User: Which surface of the target does this minibinder cover? The target is acetyl-CoA acetyltransferase from Corynebacterium, possibly just one domain, and the binder has 87 residues.

Target: MNAFSVTTADTASTQTPTRRTTTAPRTTDTPGHRDDGDDPFFRRYGTRRLPRGLREEAAGMDWQLFLTIYSPEARLAVNHVTSTRRDNCTFRFGISATRRSKTHAPREEFHEIDASGPAAACSELLADAGRAVEILDFHQYPLFEATVTFVRGSWKNRTAWAMGFGPDPQTSVVHALTCAAERIHG

Starting binder: SLEEKAKEAYKKYLQELLEMSDEELDEEAEKIAELTGEKGFILFYFDLVKIRKAKGKKGREAFYDFSFNGLMRYIKKQKKKKNGKKN

Co-folded model of the target and the binder:
Amino acid sequence: MNAFSVTTADTASTQTPTRRTTTAPRTTDTPGHRDDGDDPFFRRYGTRRLPRGLREEAAGMDWQLFLTIYSPEARLAVNHVTSTRRDNCTFRFGISATRRSKTHAPREEFHEIDASGPAAACSELLADAGRAVEILDFHQYPLFEATVTFVRGSWKNRTAWAMGFGPDPQTSVVHALTCAAERIHG
Amino acid sequence: SLEEKAKEAYKKYLQELLEMSDEELDEEAEKIAELTGEKGFILFYFDLVKIRKAKGKKGREAFYDFSFNGLMRYIKKQKKKKNGKKN
Repeated sequence: MNAFSVTTADTASTQTPTRRTTTAPRTTDTPGHRDDGDDPFFRRYGTRRLPRGLREEAAGMDWQLFLTIYSPEARLAVNHVTSTRRDNCTFRFGISATRRSKTHAPREEFHEIDASGPAAACSELLADAGRAVEILDFHQYPLFEATVTFVRGSWKNRTAWAMGFGPDPQTSVVHALTCAAERIHG
Repeated sequence: SLEEKAKEAYKKYLQELLEMSDEELDEEAEKIAELTGEKGFILFYFDLVKIRKAKGKKGREAFYDFSFNGLMRYIKKQKKKKNGKKN
């Protein structure tokens, strides 16, 4: 019965609160009938809900489809990320990655990038490859002794959510950004 | 040592998992989740395997280290919840 409603953003899920004039869920929900299974991430792991924008976009989505869309196999697949402080504002990031190609065997790569943080380092790496991504939304949480990162990336007229995982926050965000690049640039 | 033996057993098992299809991984995950009662953790773990299946040798080695260390931390955390102390 909730065809339209005006609500504030759910505090558990939103990093990008917006003034909601209406919320038009694609599924019909009634008060007290809302199913946590509508959020594929919560349904799968039972730990956290997706960030609000992604949760709305992915509502009711099958888990395997969700995983395929938002954590796609990326042509630049991160293996791990290390960092060493260089000065107060700069770290040297070591990014170990496997570059995949439709026509060639995967190639192992190692990149060293000086940057203020792991997202900036990855952004530079992606931009150098002609696959630049700007971050519009960023959400990062612990998950089962690992880290999950959700980003909404943007380049020119395209935006896309993506999800990444890693043993630590820096590897997780690099994975998420490589997935966002894959969704945006193809 | 015991940790070294666990590491080798895990490495062998992970190699088997990395050769499974997505459907075989789902079946294995459901079996292990039921046996252990740790459904969320097991499903997450196996989803990580799906993401990493097509990696080259260095990617598989990095994932091995990541996943083994995560598994060991999770197990140690669960033991602390049950036993409470060790002095």

Reply: It covers a hydrophobic patch around target Tyr45, Leu143, Phe144 and Phe165, bordered by charged Arg44 and Glu145. The binder's helix 3 lies across the patch, while helix 4 reaches target Glu145 and the strand carrying Asn79. None of these binders has been made or assayed, so every structure and outcome is a prediction. Each step edits the incumbent, the best binder so far.

User: What does Phe41Arg do?

Reply: Predicted affinity is far lower. Binder Phe41, in helix 3, rests against target Phe144, and the arginine variant cannot be placed reliably. A charge probably substitutes poorly for that aromatic contact.

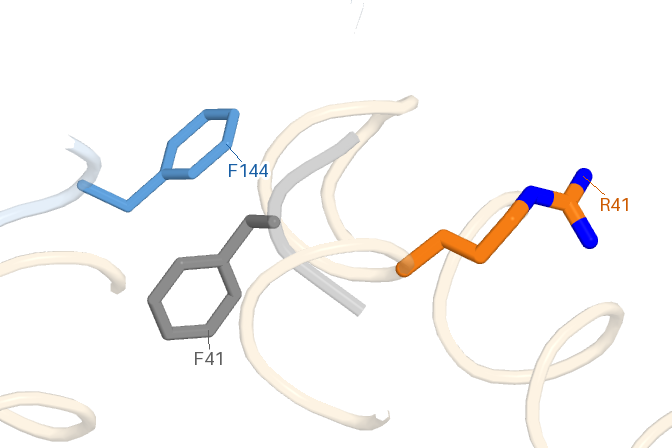
Phe41Arg is overlaid on the earlier pose near target Phe144, with the old side chain gray, the new one orange and the target blue. Only one of the repeated predictions is pictured each time, with dashes for its possible hydrogen bonds; the text goes by what most predictions agree on, which may be fewer bonds.

User: What about Phe44Tyr, Ile51Asn and Arg52Lys together?

Reply: They underperform badly in silico. Binder positions 44 and 51 both lose target Phe165, position 51 also leaves Leu67, and position 52 gives up its hydrogen bond to the target's Val78 backbone. The binder shifts. Added polarity over a hydrophobic patch may be responsible, though no edit is isolated.

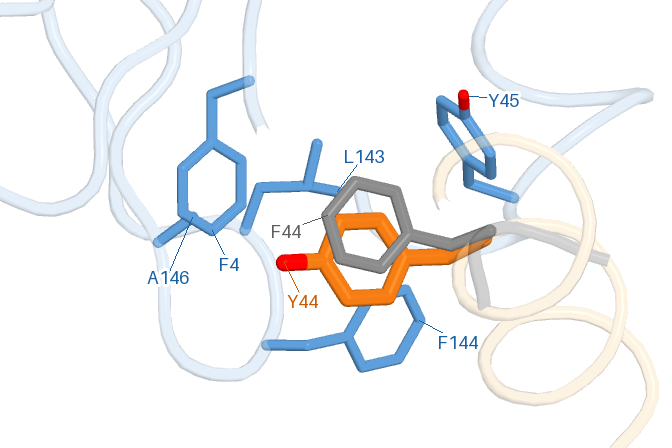
Phe44Tyr is shown with target Phe4, Tyr45, Leu143, Phe144 and Ala146, the old binder overlaid on the new pose.

User: And Gly40Tyr with Lys77Tyr?

Reply: This step is predicted to destabilize the complex greatly. Binder Tyr40 gains contact around target Tyr45 and Phe144, but salt bridges disappear between binder Lys77 and target Glu145, and between binder Asp26 and target Arg44. The added bulk apparently fails to compensate.

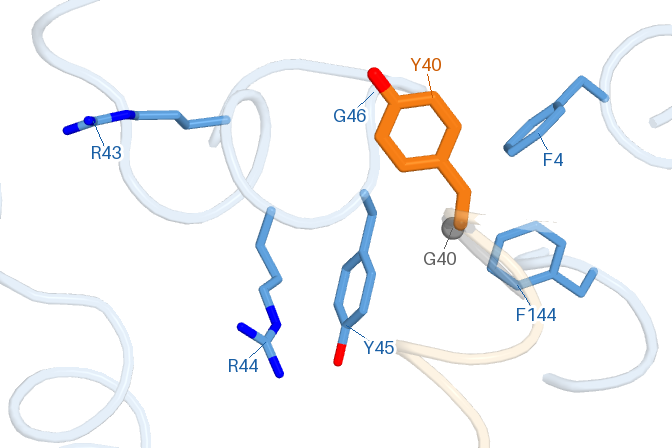
Gly40Tyr appears among target Arg44, Tyr45, Gly46 and Phe144.

User: How does Leu43Gln fare?

Reply: Predicted affinity drops sharply. The leucine leans against target Arg44; glutamine hydrogen-bonds to it and reaches Tyr45. Elsewhere, binder Asp26, Asp47 and Lys50 lose contacts with target Arg44, Leu67 and Gln64, respectively. A nonpolar side chain may seat helix 3 better.

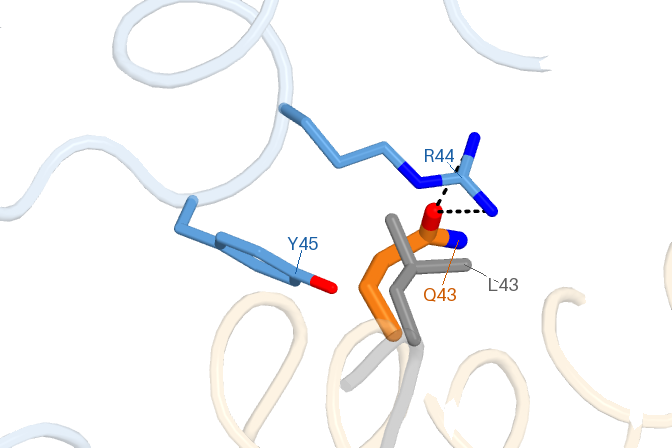
Leu43Gln sits beside target Arg44 and Tyr45.

User: What happens with Phe44Ser?

Reply: It underperforms in silico. The ring spans target Tyr45, Leu143, Phe144, Ala146 and Phe165, whereas serine keeps only Tyr45 and Leu143. The binder repositions, trading other contacts. Serine is probably too small and polar for this patch.

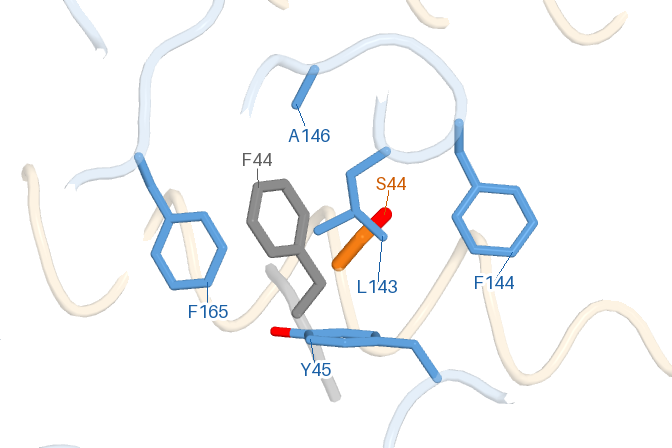
Phe44Ser faces target Tyr45, Leu143, Phe144, Ala146 and Phe165.

User: And Leu43Pro with Asp47Trp?

Reply: Predicted affinity is much lower, and no dependable binding arrangement emerges. Binder Asp47 normally pairs with target Arg44 and hydrogen-bonds to Tyr45 and Trp63. Tryptophan could disrupt that network, while proline, replacing the leucine beside target Arg44, could distort helix 3.

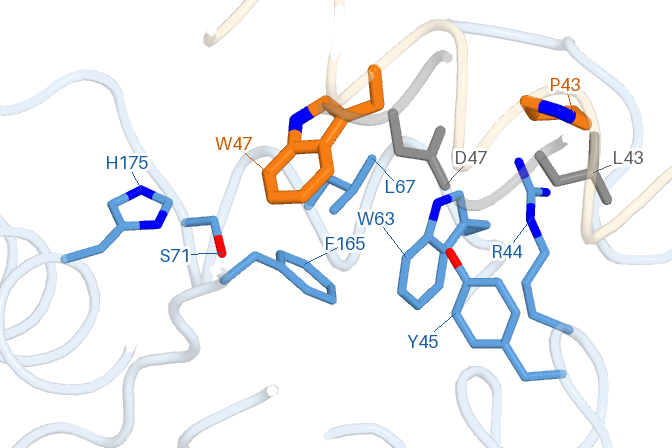
Asp47Trp and Leu43Pro are drawn near target Arg44, Tyr45, Trp63 and Leu67.

User: What about Leu43Phe, Arg52Gln and Ala54Ser?

Reply: The combination outperforms in silico and becomes the incumbent. Binder Phe43 covers target Tyr45 as well as Arg44, and binder Ser54 adds target Glu73 while keeping a backbone hydrogen bond to Arg100. Binder Gln52 releases the target's Val78 backbone, but binder Lys55 takes over that bond. Broader aromatic coverage plausibly helps, although the credit cannot be divided.

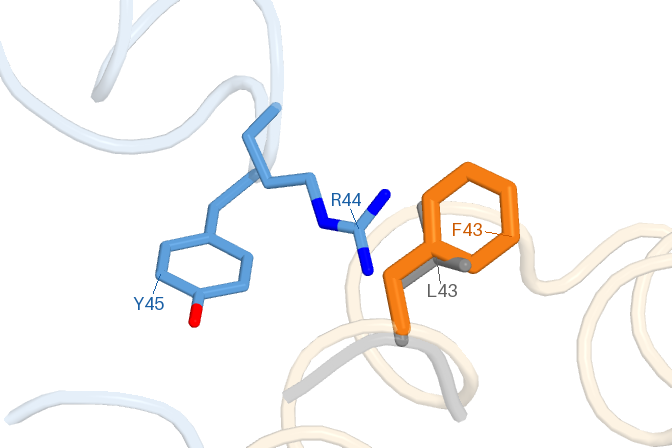
Leu43Phe is shown beside target Arg44 and Tyr45.

User: How do Lys50Ile, Ile51Glu and Lys55Phe compare?

Reply: They are predicted to destabilize the complex severely. The lysines' hydrogen bonds to target Gln64 and Val78 vanish, although binder Phe55 reaches target Arg100 and His175. Binder Glu51 hydrogen-bonds to target His175 but puts a charge against Phe165, which may be costly.

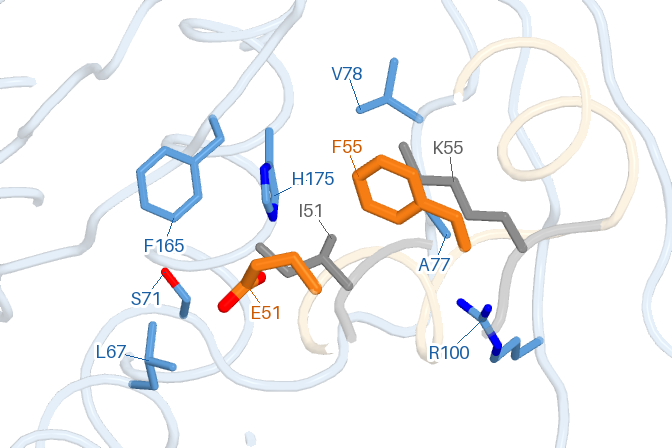
Lys55Phe and Ile51Glu appear with target Val78, Arg100, Phe165 and His175.

User: And Phe44Val with Asp47Gln?

Reply: Predicted affinity is essentially unchanged, so the incumbent stays. With the binder repositioned, valine reaches the same target residues as phenylalanine. Glutamine loses the aspartate's polar network and lies against target Leu67 and Phe165. New contacts from binder Leu48 to target Gly166 and Pro167 may offset that loss.

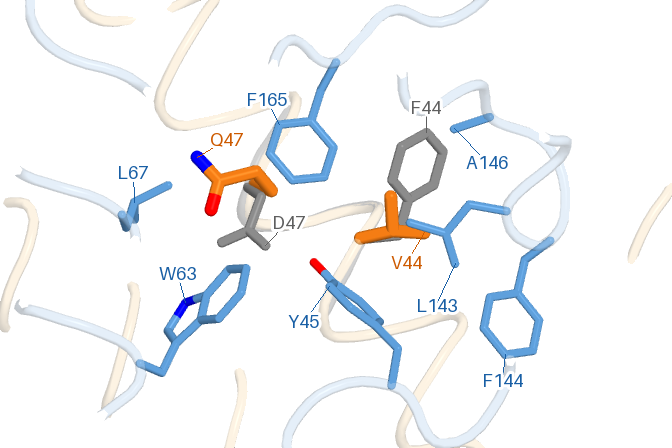
Phe44Val and Asp47Gln are shown near target Tyr45, Trp63, Leu67 and Phe165, the old binder overlaid on the new pose.

User: What do Ala62Tyr and Phe66Leu do?

Reply: They underperform by a wide margin in silico. In helix 4, tyrosine engages target Asn79 and His80, which alanine only grazes, and hydrogen-bonds to the histidine. Leucine keeps target Pro167 but loses Ala146. That loss may matter, though the contacts hardly explain so large a drop.

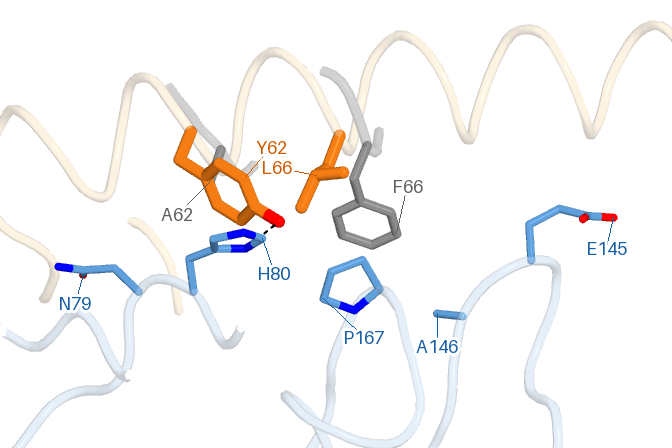
Ala62Tyr and Phe66Leu face target Asn79, His80, Ala146 and Pro167.

User: What about Lys50Leu, Gly59Asn and Tyr74Lys?

Reply: Predicted affinity is lower. Binder Asn59 gains contact with target Asn79 and a hydrogen bond to Thr98, while position 74 stays peripheral. Hydrogen bonds from binder positions 50 and 55 to target Gln64 and Val78 disappear, perhaps outweighing the gains.

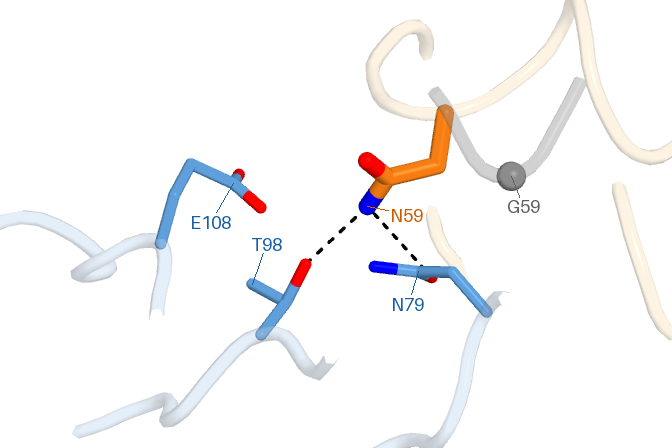
Gly59Asn is drawn with target Asn79, Thr98 and Glu108.

User: And Asp26Trp, Phe41Met and Phe44Val?

Reply: This step is predicted to destabilize the complex. Tryptophan settles against target Arg44, Trp63 and Gln64, and methionine retains Phe144, but valine now misses target Ala146 and Phe165. Thinner coverage could explain it, though valine is tolerated alongside Asp47Gln and cannot be singled out.

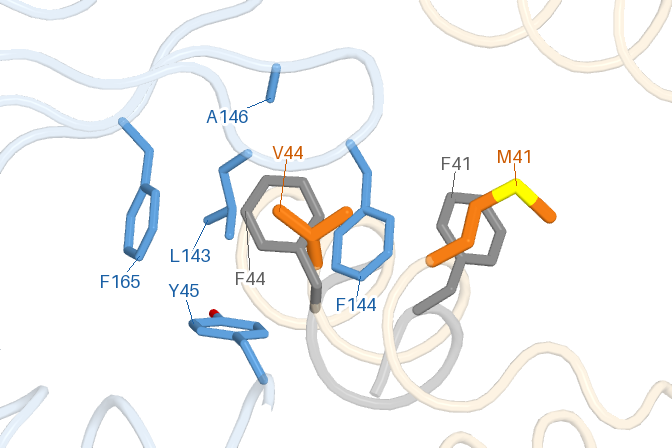
Phe44Val and Phe41Met appear with target Tyr45, Leu143, Phe144, Ala146 and Phe165.

User: How does Gly70Lys fare?

Reply: It roughly ties the incumbent in silico and is not kept. Lysine lies along target Glu145 and hydrogen-bonds to its backbone, where glycine scarcely reaches. The cost of ordering a flexible side chain may cancel the benefit.

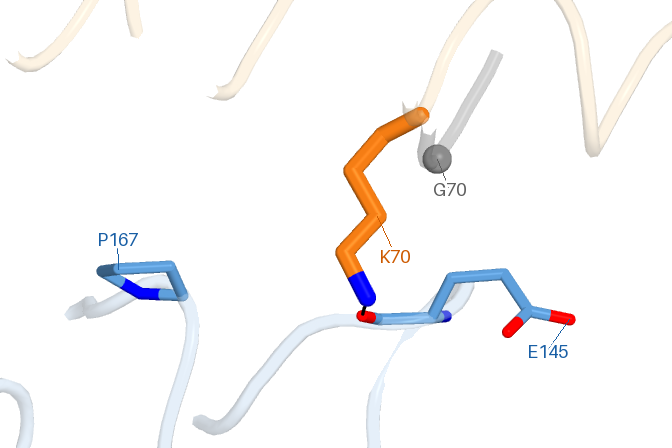
Gly70Lys is shown near target Glu145 and Pro167.

User: And Gly70Ile with Tyr74Phe?

Reply: Predicted affinity is higher, and both edits carry forward. Isoleucine rests against target Glu145, while position 74 remains marginal. Binder Arg73 regains a hydrogen bond to that glutamate's backbone, and binder Phe66 recovers target Gly166. Isoleucine may fill a gap and steady helix 4, but either edit could contribute.

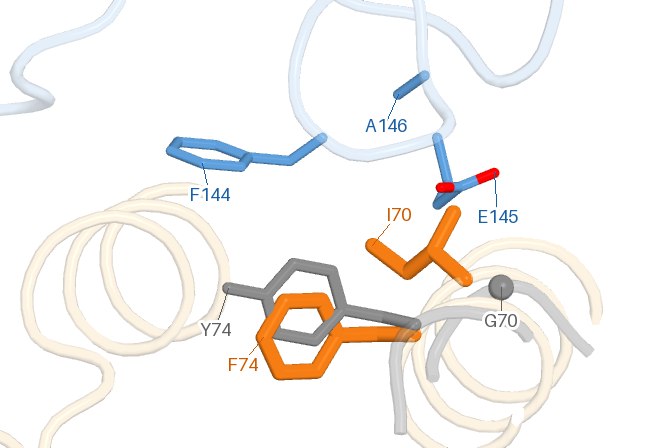
Gly70Ile and Tyr74Phe sit near target Phe144, Glu145 and Ala146.

User: What does Ala62Tyr do alone?

Reply: It is predicted to stabilize the complex and joins the incumbent. The ring turns a glancing approach to target Asn79 and His80 into real contact, probably the source of the gain, although the binder moves and its Arg73 loses the backbone bond. This points to Phe66Leu as the earlier liability, with the caveat that the background has changed.

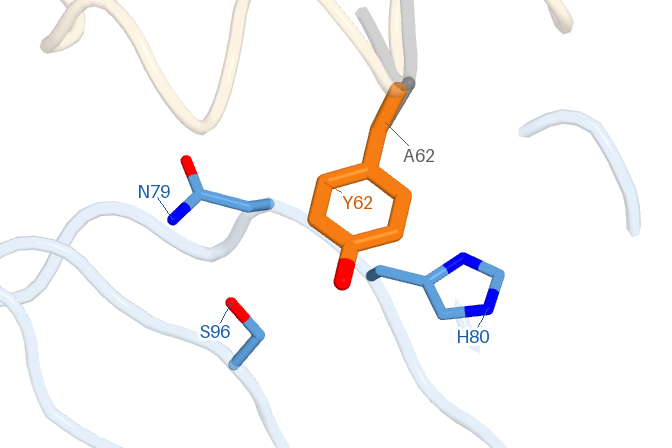
Ala62Tyr faces target Asn79, His80 and Ser96.

User: What about Thr36Ile with Ser54Asp?

Reply: Predicted affinity falls steeply, and the binder's placement becomes uncertain. Binder Thr36 only brushes target Phe4, whereas binder Ser54 sits against target Glu73. Repulsion between aspartate and that glutamate is a plausible but unproven cause.

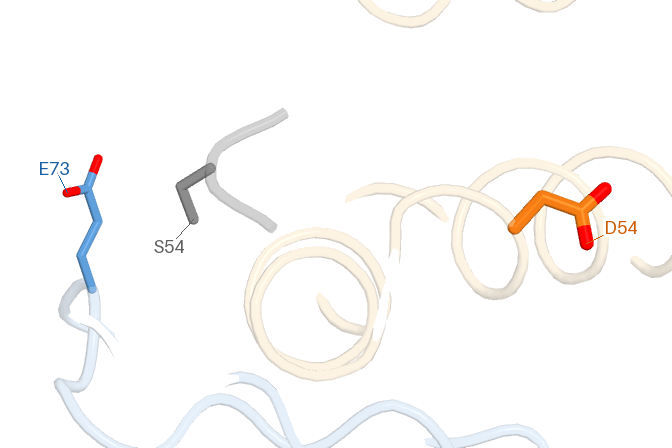
Ser54Asp is overlaid on the earlier pose beside target Glu73.

User: And Glu38Asp with Phe44Met?

Reply: They perform about like the incumbent in silico, and neither is adopted. Binder loop position 38 makes no lasting contact either way. Methionine keeps target Leu143, Phe144 and Ala146 but loses Tyr45 and Phe165. The binder shifts, and new contacts with the target's N-terminus and Gln64 may compensate.

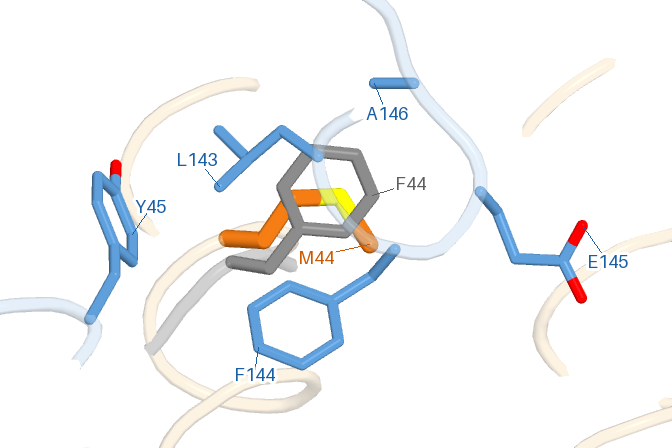
Phe44Met is shown with target Tyr45, Leu143, Phe144 and Ala146, the old binder overlaid on the new pose.

User: Which design is best overall?

Reply: The incumbent carrying Leu43Phe, Arg52Gln, Ala54Ser, Ala62Tyr, Gly70Ile and Tyr74Phe. It far outperforms the starting binder in silico, with a confidently modelled interface.

Final binder: SLEEKAKEAYKKYLQELLEMSDEELDEEAEKIAELTGEKGFIFFYFDLVKIQKSKGKKGREYFYDFSFNILMRFIKKQKKKKNGKKN

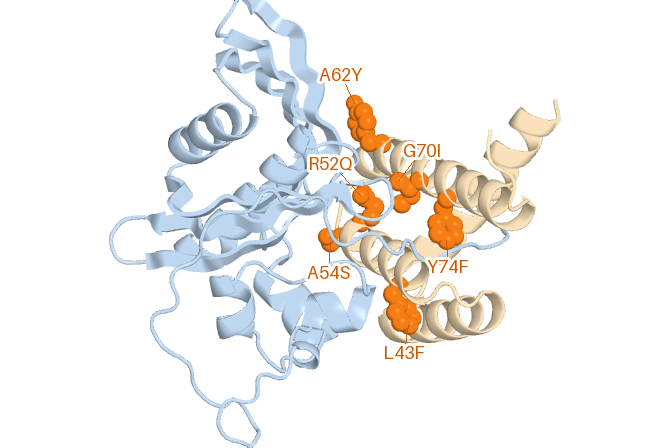
The whole complex shows the target in pale blue and the binder in pale orange, with side chains that differ from the start as orange spheres.

User: What does this target want from a binder?

Reply: The predictions favor a hydrophobic face on helix 3: binder Phe41, Phe43, Phe44, Leu48 and Ile51 over target Tyr45, Phe144 and Phe165. Position 44 accepts valine or methionine in some combinations. Around that face, binder Asp47, Lys50 and Lys55 make polar links to target Arg44, Gln64 and Val78, though Asp47 is replaceable in one pairing.

On helix 4, they favor Tyr62 against target Asn79 and His80, the only gain traced to a single edit. They also favor binder Phe66 over target Ala146 and Pro167, and binder Ile70, Arg73 and Lys77 around target Glu145.

They disfavor arginine at binder position 41, glutamine at 43 and serine at 44. Combined edits also caution against proline in helix 3, polarity at 51, an acid at 54, leucine at 66 and removing the interface lysines. Extra contacts often fail to raise predicted affinity when existing ones are sacrificed.